Biochemist: The site on methylated-DNA--protein-cysteine methyltransferase, a DNA repair enzyme, poses a mixed chemical problem. A binder must satisfy the polar edge of a strand, cover greasy side chains on a loop, and cope with charges of both signs nearby. Here are the two chains.
Target: MSLYFSHIETPFGMAAAAVDEDGAVMEFTFLNSEMTTRLAHRDRAEHAPNRLKEVTRQVHEFFERKRTDFNLVLKPQGSPFQHKVWQALCDIPFGETWSYQQIAKAVGDIKATRAVGGANNKNPIALIIPCHRVIGKSGTLTGYGGGLPLKQKLLDFETPSLF
Starting binder: MRLTIRIERLETGARQTAVDGYESEEEFREEYPSPEAVAEIILEYLRNRYPEPLEDDNVSISFLKQVSPDVYEFRVIDSDGEKPDLSVRLTLE

Predicted starting complex, target first:
């Protein structure tokens, strides 16, 4: 399988994304010197910004407040359970948060909150699969692959602060 | 079954929606049998979500009414009335 990648500038830092030969998104991550410094697929992917043009456009439009949804084909790699969780994440509307328990309920096992948290943290397509929209039922921000400050910034971007 | 918390800052119209899951209405009512218990859900959420603005603050929550068996309305205010005035609707779905 041929993979292509590019870097994408965002207001919250540099990101990187990878697509397959058909343009399906395989990976999106914010690059963070403490957590993630490069794509997991970096060694297998050719740098090819033109193949990332549509992903780049939609990410820019999101941060320019011109869209709240993404219209992209996604091919995240993972277990059947991870796929169920990632699909449920995609059902969370912009500006809304769901608890880990609500996601566990949506995937058919309300007792699976810890496993949901693990799958959420392993989301290979950040932002576009909106793992930042899952928080603790008591309002706590826990478990985010890009770090809690980035999660807070994304949530504040989507919902104006009440204070 | 879903628990939806909709919060609006009355001065600005800023809104937030948070959704939680529970197995049944019976489970919820057993754990939160009174409006005061339900109000603690809202206060805990706000304090955890906004720890710096609410650190050492004297905010209070008032139960306004239960619009239906499944819908509660609250108001959150600063004790001196100068901080955000929040309208909160908590809905069981």
């Amino acid at each position: 399988m041929s993979l292509y990648f590019s870097h994408i500038e965002t207001p919250f830092g540099m990101a990187a994304a990878a697509v397959d030969e058909d343009g399906a998104v395989m990976e999106f991550t914010f690059l963070n010197s403490e957590m993630t410094t490069r794509l997991a697929h970096r060694d297998r992917a050719e740098h090819a910004p033109n193949r990332l043009k549509e992903v780049t456009r939609q990410v820019h439009e999101f941060f320019e407040r011109k869209r709240t949804d993404f219209n992209l084909v996604l091919k995240p790699q993972g277990s059947p359970f991870q796929h169920k969780v990632w699909q449920a994440l995609c059902d969370i509307p912009f500006g809304e948060t769901w608890s880990y328990q609500q996601i566990a309920k949506a995937v058919g096992d309300i007792k699976a909150t810890r496993a949901v948290g693990g799958a959420n943290n392993k989301n290979p397509i950040a932002l576009i699969i909106p793992c930042h929209r899952v928080i603790g039922k008591s309002g706590t921000l826990t478990g985010y692959g890009g770090g809690l400050p980035l999660k807070q910034k994304l949530l504040d971007f989507e919902t104006p602060s009440l204070f | 079954m879903r628990l939806t918390i909709r919060i609006e800052r009355l001065e600005t119209g800023a809104r937030q929606t948070a959704v939680d899951g529970y197995e049944s209405e019976e489970e919820f009512r057993e754990e939160y049998p009174s409006p005061e218990a339900v109000a603690e859900i809202i206060l805990e959420y706000l304090r955890n979500r906004y720890p710096e603005p609410l650190e050492d603050d004297n905010v209070s929550i008032s139960f306004l009414k239960q619009v239906s068996p499944d819908v509660y309305e609250f108001r959150v205010i600063d004790s001196d009335g100068e901080k955000p005035d929040l309208s909160v609707r908590l809905t069981l779905e």
Which parts meet?

Structural biologist: The binder's strand 2 runs beside target residues Thr97 to Ser99, with backbone hydrogen bonds from binder Thr17 and Val19. Its helix 2 faces the target's Ser138-Gly139 loop and Asp156. Binder residues from strand 1, strand 5 and nearby loops cover target Leu162 and Phe163. Everything we discuss, structures and outcomes alike, is computed by a structural model: likely, but not verified by measurement.

Biochemist: The first candidate pairs E23I, in a loop, with Y45M, on helix 2. How does it compare with the starting design?

Structural biologist: It is expected to be a much weaker binder, so the starting design remains the incumbent. There, binder Glu23 packs against target Ile110, and binder Tyr45 against target Ser138 and Gly139. The model finds no dependable pose for the candidate, so there are no new contacts to compare. Methionine does remove an aromatic ring, but the pair can't tell us which substitution does the harm.

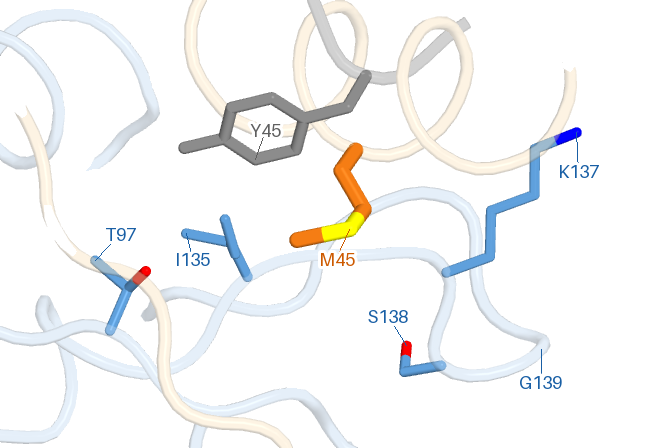
Close-up of Y45M, with the old side chain gray, the new one orange and target residues Thr97, Ile135, Lys137, Ser138 and Gly139 blue. The close-ups each come from a single predicted structure, whose polar contacts are dashed; the text goes by what most predictions agree on, which may be fewer bonds.

Biochemist: Next come R15Q, on strand 2, and Y50F, in the loop after helix 2. The second removes only a hydroxyl.

Structural biologist: Predicted binding is about level, and the incumbent stays. Position 15 sits at the fringe, near target Thr159 and Pro160, before and after. Phe50 still covers target Leu162 and Phe163, presumably because the aromatic ring does that work. Elsewhere, binder Arg49 loses its salt bridge with target Asp156 but gains contact with Gly139.

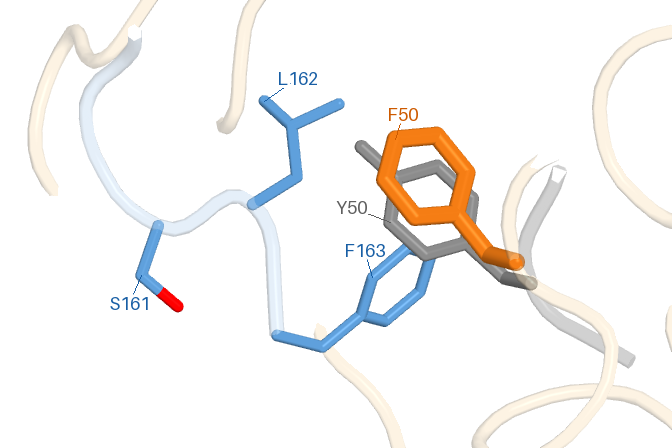
Close-up of Y50F beside target Ser161, Leu162 and Phe163.

Biochemist: What about R2K, on strand 1, with E23K, which turns an acid into a base?

Structural biologist: This candidate is predicted to bind about as tightly as the incumbent, which is kept. Binder residue 2 stays peripheral: arginine lies near target Trp98 and Gln102, lysine near Gln102 alone. Lys23 still packs against target Ile110, plausibly through the hydrocarbon part of its side chain.

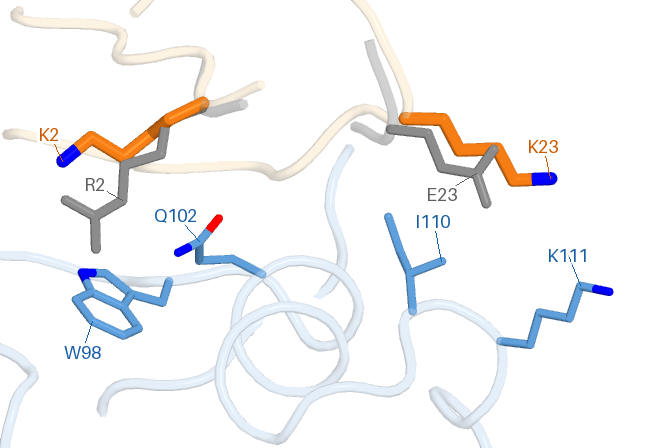
Close-up of E23K and R2K with target Trp98, Gln102, Ile110 and Lys111.

Biochemist: P84L swaps a rigid loop residue for a flexible, greasy one.

Structural biologist: No real change in binding is expected, and the incumbent holds its place. Proline and leucine both pack on target Phe163, so one nonpolar contact seems to replace another. Binder Arg9 also gains a hydrogen bond to the backbone of target Leu162, without a visible benefit overall.

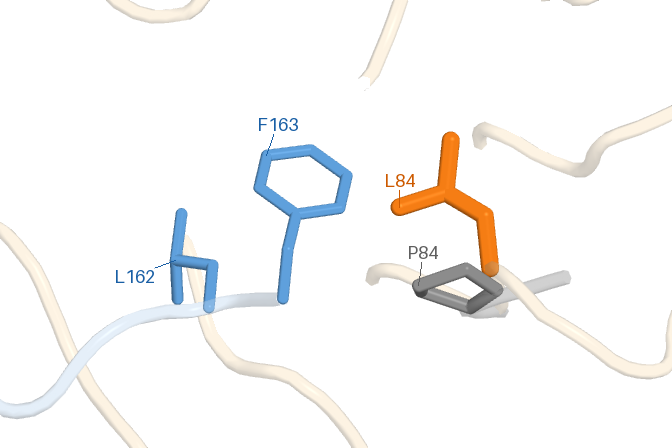
Close-up of P84L with target Leu162 and Phe163.

Biochemist: Then M1Y, at the start of strand 1, together with R49A, which cuts a long charged side chain on helix 2 down to a methyl group.

Structural biologist: Predicted binding is far weaker, and the candidate is dropped. In the incumbent, binder Arg49 packs on target Leu155 and forms a salt bridge with Asp156, while binder Met1 is only near Lys105. The candidate has no reliable pose. Alanine can supply neither the charge nor the reach, a likely reason for the loss, though M1Y is not ruled out.

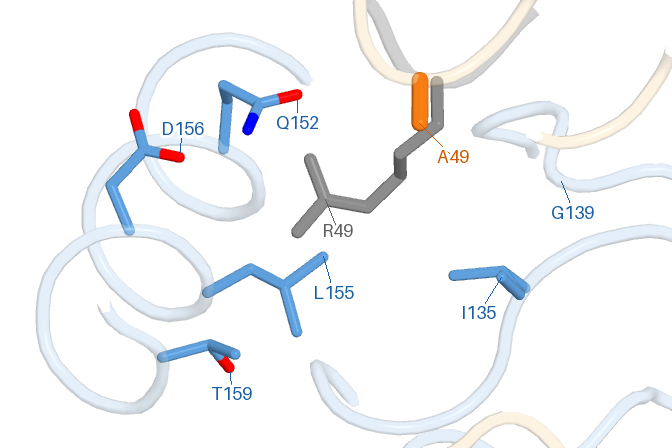
Close-up of R49A with target Ile135, Gly139, Gln152, Leu155, Asp156 and Thr159.

Biochemist: Q16V stands alone, on strand 2: a polar side chain becomes a smaller, greasy one.

Structural biologist: It is expected to be a much weaker binder, and the incumbent is unchanged. Gln16 hydrogen-bonds to target Thr159 and packs on Thr159 and Leu162. Valine's side chain cannot hydrogen-bond, which may be why no trustworthy pose emerges.

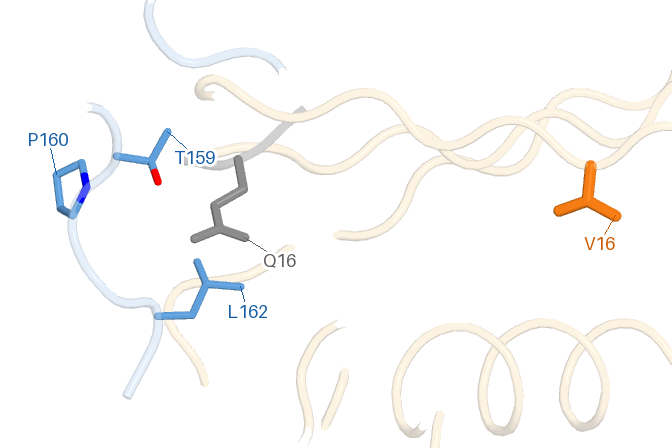
Close-up of Q16V, the variant laid onto the earlier design's pose, with target Thr159, Pro160 and Leu162.

Biochemist: Also on strand 2, Y22W exchanges one aromatic residue for a larger one.

Structural biologist: This one is predicted to bind more tightly, and it becomes the new incumbent. The contacts don't explain why. Tyr22 lies at the margin near target Gln101, Lys105 and Ile110, and Trp22 makes similarly slight contact with Lys105 and Ile110. Tryptophan's larger ring may help, but that is a guess.

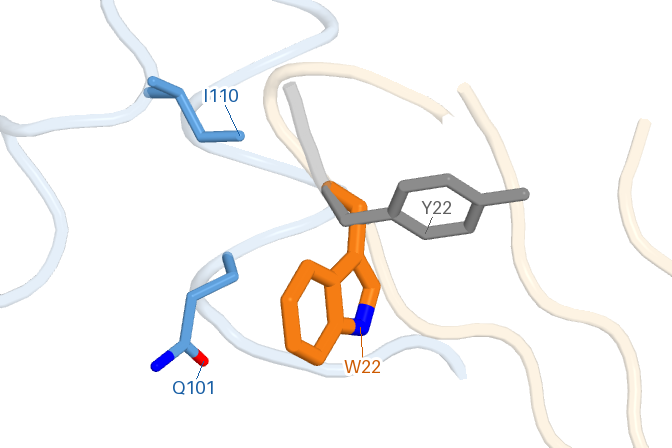
Close-up of Y22W with target Gln101 and Ile110.

Biochemist: With Trp22 in place, G21L adds bulk on strand 2 while N48H changes a polar residue on helix 2.

Structural biologist: Much weaker binding is predicted, so the Trp22 design stays. Binder Gly21 sits close to target Ser99, Gln101, Gln102, Lys105 and Ile110; binder Asn48 hydrogen-bonds to Ser138 and packs on Gly139 and Thr140. The candidate yields no secure pose. Leucine may be too bulky beside so many neighbours, but the two substitutions are not separated.

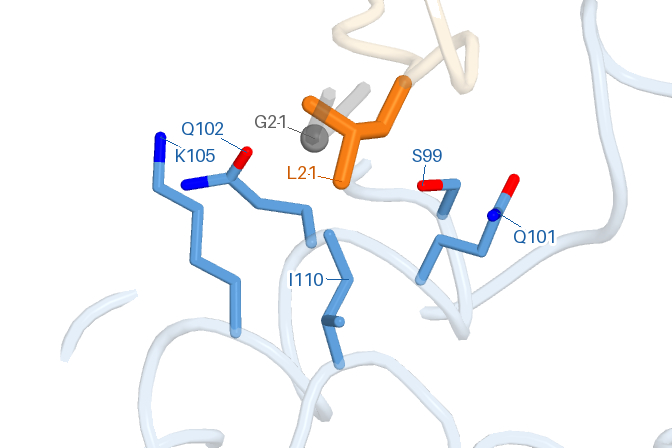
Close-up of G21L with target Ser99, Gln101, Gln102, Lys105 and Ile110.

Biochemist: D20L, again on strand 2, replaces an acid with a greasy side chain of similar size.

Structural biologist: The model expects a far weaker binder, and the incumbent survives. Asp20 hydrogen-bonds to target Ser99 and packs on Ser99 and Lys137. Leu20 keeps the packing but loses the hydrogen bond, and it has no negative charge to offer near Lys137. That loss probably outweighs new contacts elsewhere, including one between binder Tyr45 and target Ile135.

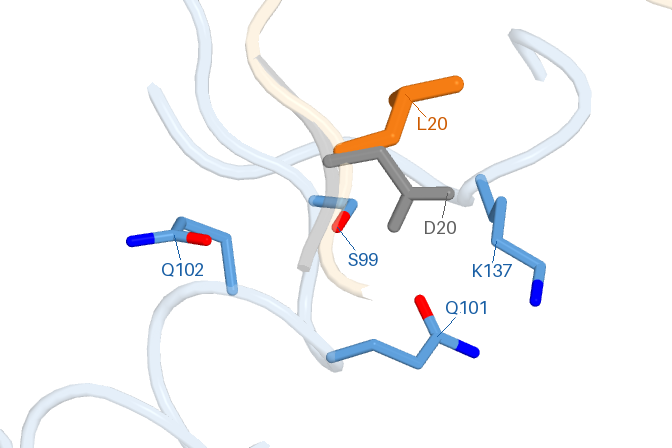
Close-up of D20L with target Ser99, Gln101, Gln102 and Lys137.

Biochemist: Does E23L, in the loop after that strand, behave the same way? It too trades an acid for leucine.

Structural biologist: No, binding is predicted to be roughly unchanged, and the incumbent remains. Glu23 packs on target Ile110 and forms a salt bridge with Lys111. Leucine gives up the salt bridge and keeps the Ile110 contact, which suggests that the charge pair adds little here.

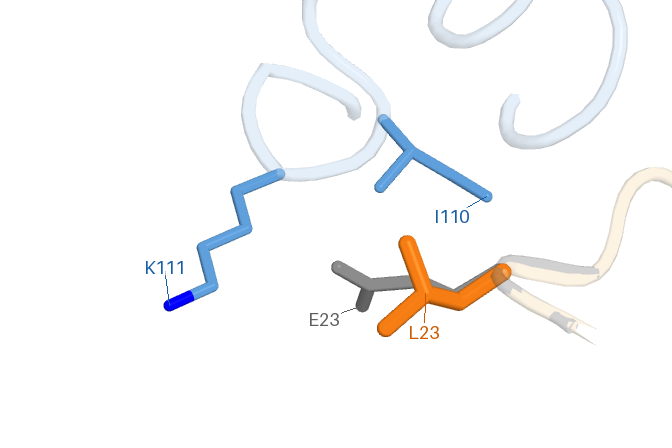
Close-up of E23L with target Ile110 and Lys111.

Biochemist: Y50H returns to the loop after helix 2, with a smaller, more polar ring.

Structural biologist: The candidate comes out about even with the incumbent, which is retained. Tyr50 packs on target Leu162 and Phe163; His50 holds only Phe163. Binder Arg9 gains a hydrogen bond to the backbone of Phe163, and binder Ala14 touches Pro160, which may make up the difference.

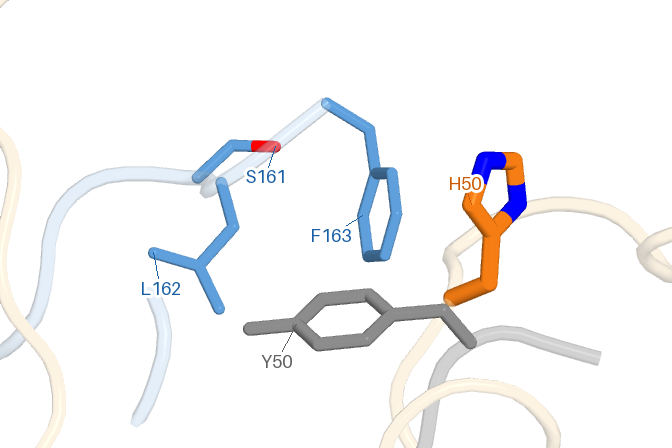
Close-up of Y50H with target Ser161, Leu162 and Phe163.

Biochemist: R49K keeps the positive charge on helix 2 but changes the side chain carrying it.

Structural biologist: Even so, it is expected to be a much weaker binder, and Arg49 stays. In this incumbent, Arg49 packs on target Leu155; Lys49 makes no lasting contact with the target. Binder Asn48 also loses its hydrogen bond to the Ser138 side chain and its packing on Gly139. Positive charge alone therefore seems insufficient, and arginine's larger head group may be what matters.

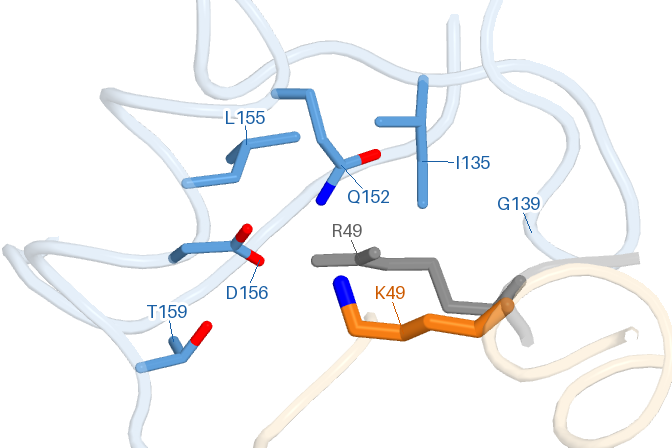
Close-up of R49K with target Ile135, Gly139, Gln152, Leu155, Asp156 and Thr159.

Biochemist: Now two histidines enter strand 2 together, Q16H and A18H.

Structural biologist: The pair is predicted to bind more tightly and becomes the incumbent. Gln16 packs on target Leu162, and His16 adds Thr159. Ala18 is merely near Thr97, whereas His18 packs on Thr97, Trp98, Ser99 and Ile135, and hydrogen-bonds to Thr97 and to the backbone of Thr97 and Lys137. The larger, polar side chain at 18 plausibly contributes, but the credit belongs to the pair.

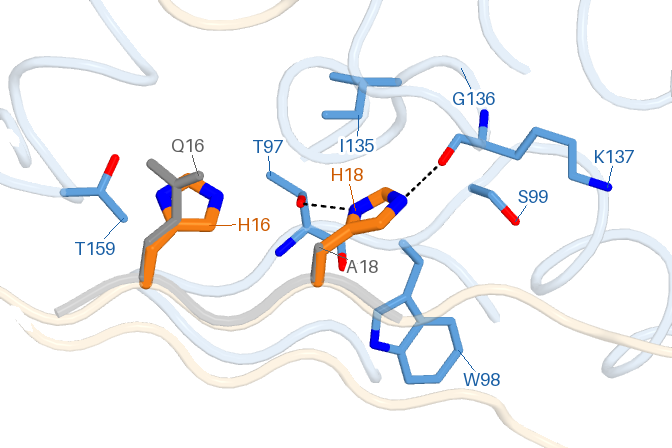
Close-up of A18H and Q16H with target Thr97, Trp98, Ser99, Ile135, Gly136, Lys137 and Thr159.

Biochemist: H18F then keeps a ring at 18 but removes its polarity. It arrives with S79N, in a distant loop.

Structural biologist: Little difference in binding is predicted, so the two-histidine design stays. Phe18 loses histidine's hydrogen bonds but still packs on the same four target residues and adds Lys137. Aromatic packing may compensate for the lost polarity. Residue 79 has no steady target contact in either form.

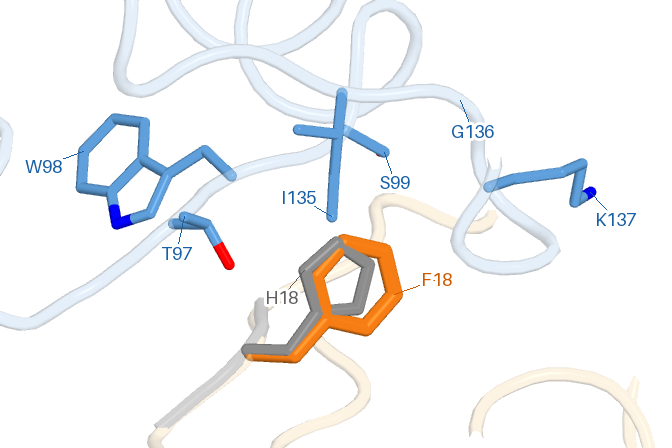
Close-up of H18F with target Thr97, Trp98, Ser99, Ile135, Gly136 and Lys137.

Biochemist: And Y45F, on helix 2, with P84T?

Structural biologist: Binding is again expected to be much the same, and the incumbent is kept. Phe45 retains target Ser138 and Gly139 and adds Ile135, so the ring appears to matter more than the hydroxyl. Position 84 has no steady contact here with either residue.

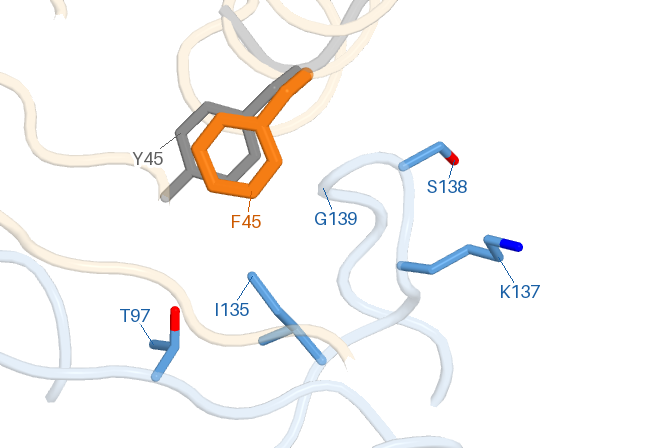
Close-up of Y45F with target Thr97, Ile135, Lys137, Ser138 and Gly139.

Biochemist: L54F, in a loop, and L86F, on strand 5, both put larger rings near target Phe163.

Structural biologist: That candidate is expected to be a weaker binder, and the incumbent stands. Phe54 still packs on Phe163. Phe86 also keeps Phe163 but loses Leu162, as does binder Ile7. The bigger rings may disturb the packing around Leu162, though the pair leaves open which is responsible.

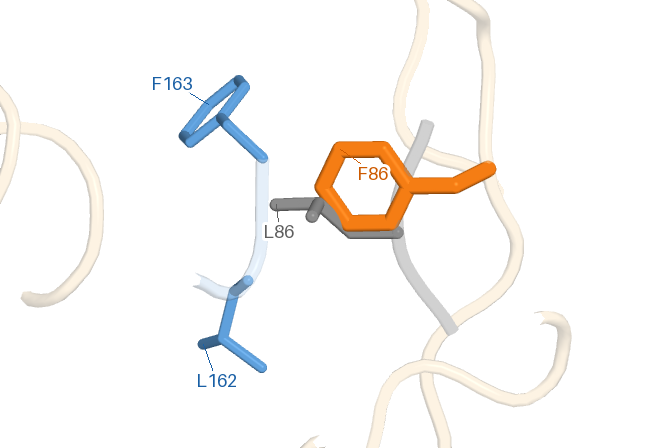
Close-up of L86F, the old binder laid onto the new pose, with target Leu162 and Phe163.

Biochemist: So which design finishes as the best?

Structural biologist: The one carrying Y22W, Q16H and A18H, which is predicted to bind far more tightly than the starting design.
Final binder: MRLTIRIERLETGARHTHVDGWESEEEFREEYPSPEAVAEIILEYLRNRYPEPLEDDNVSISFLKQVSPDVYEFRVIDSDGEKPDLSVRLTLE

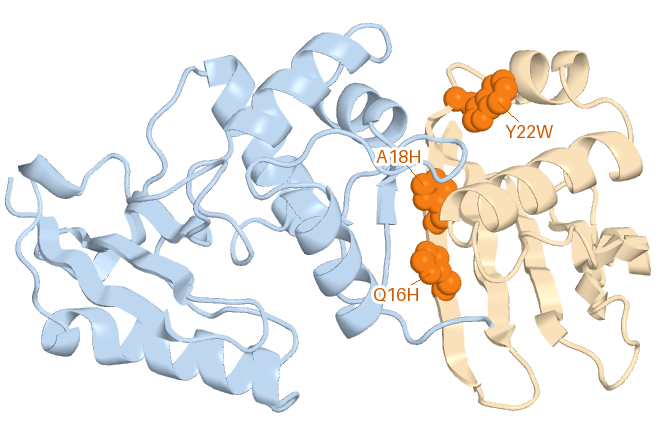
The whole final complex, with the target pale blue, the binder pale orange and the side chains that differ from the start shown as orange spheres.

Biochemist: What, then, does this target want from a binder?

Structural biologist: The predictions favor a strand 2 that pairs with target Thr97 and Ser99, with a specific side chain at each position. At 20 they favor aspartate, facing Ser99 and Lys137, and disfavor leucine. At 16 they favor a polar side chain over valine; histidine does well there, though only tested alongside A18H. At 18 a ring that packs across Thr97 to Ser99 suits, whether histidine or phenylalanine. Tryptophan is preferred at 22, for reasons the contacts leave unclear. Glycine at 21 looks worth keeping, but leucine was tried only with N48H.

On helix 2, keep arginine at 49, since lysine fails on its own. Keep an aromatic residue at 45; the case against methionine is weaker, because it came with E23I.

Around Leu162 and Phe163, the binder needs nonpolar cover. Position 50 accepts tyrosine, phenylalanine or histidine, and 84 is tolerant too. Leucines at 54 and 86 are the safer choice, as phenylalanine at both is predicted to weaken binding. Position 23 takes glutamate, lysine or leucine, so it is a poor place to seek gains. Above all, avoid trading strand 2's polar side chains for greasy ones where they meet polar target residues, and don't assume that matching charge is enough.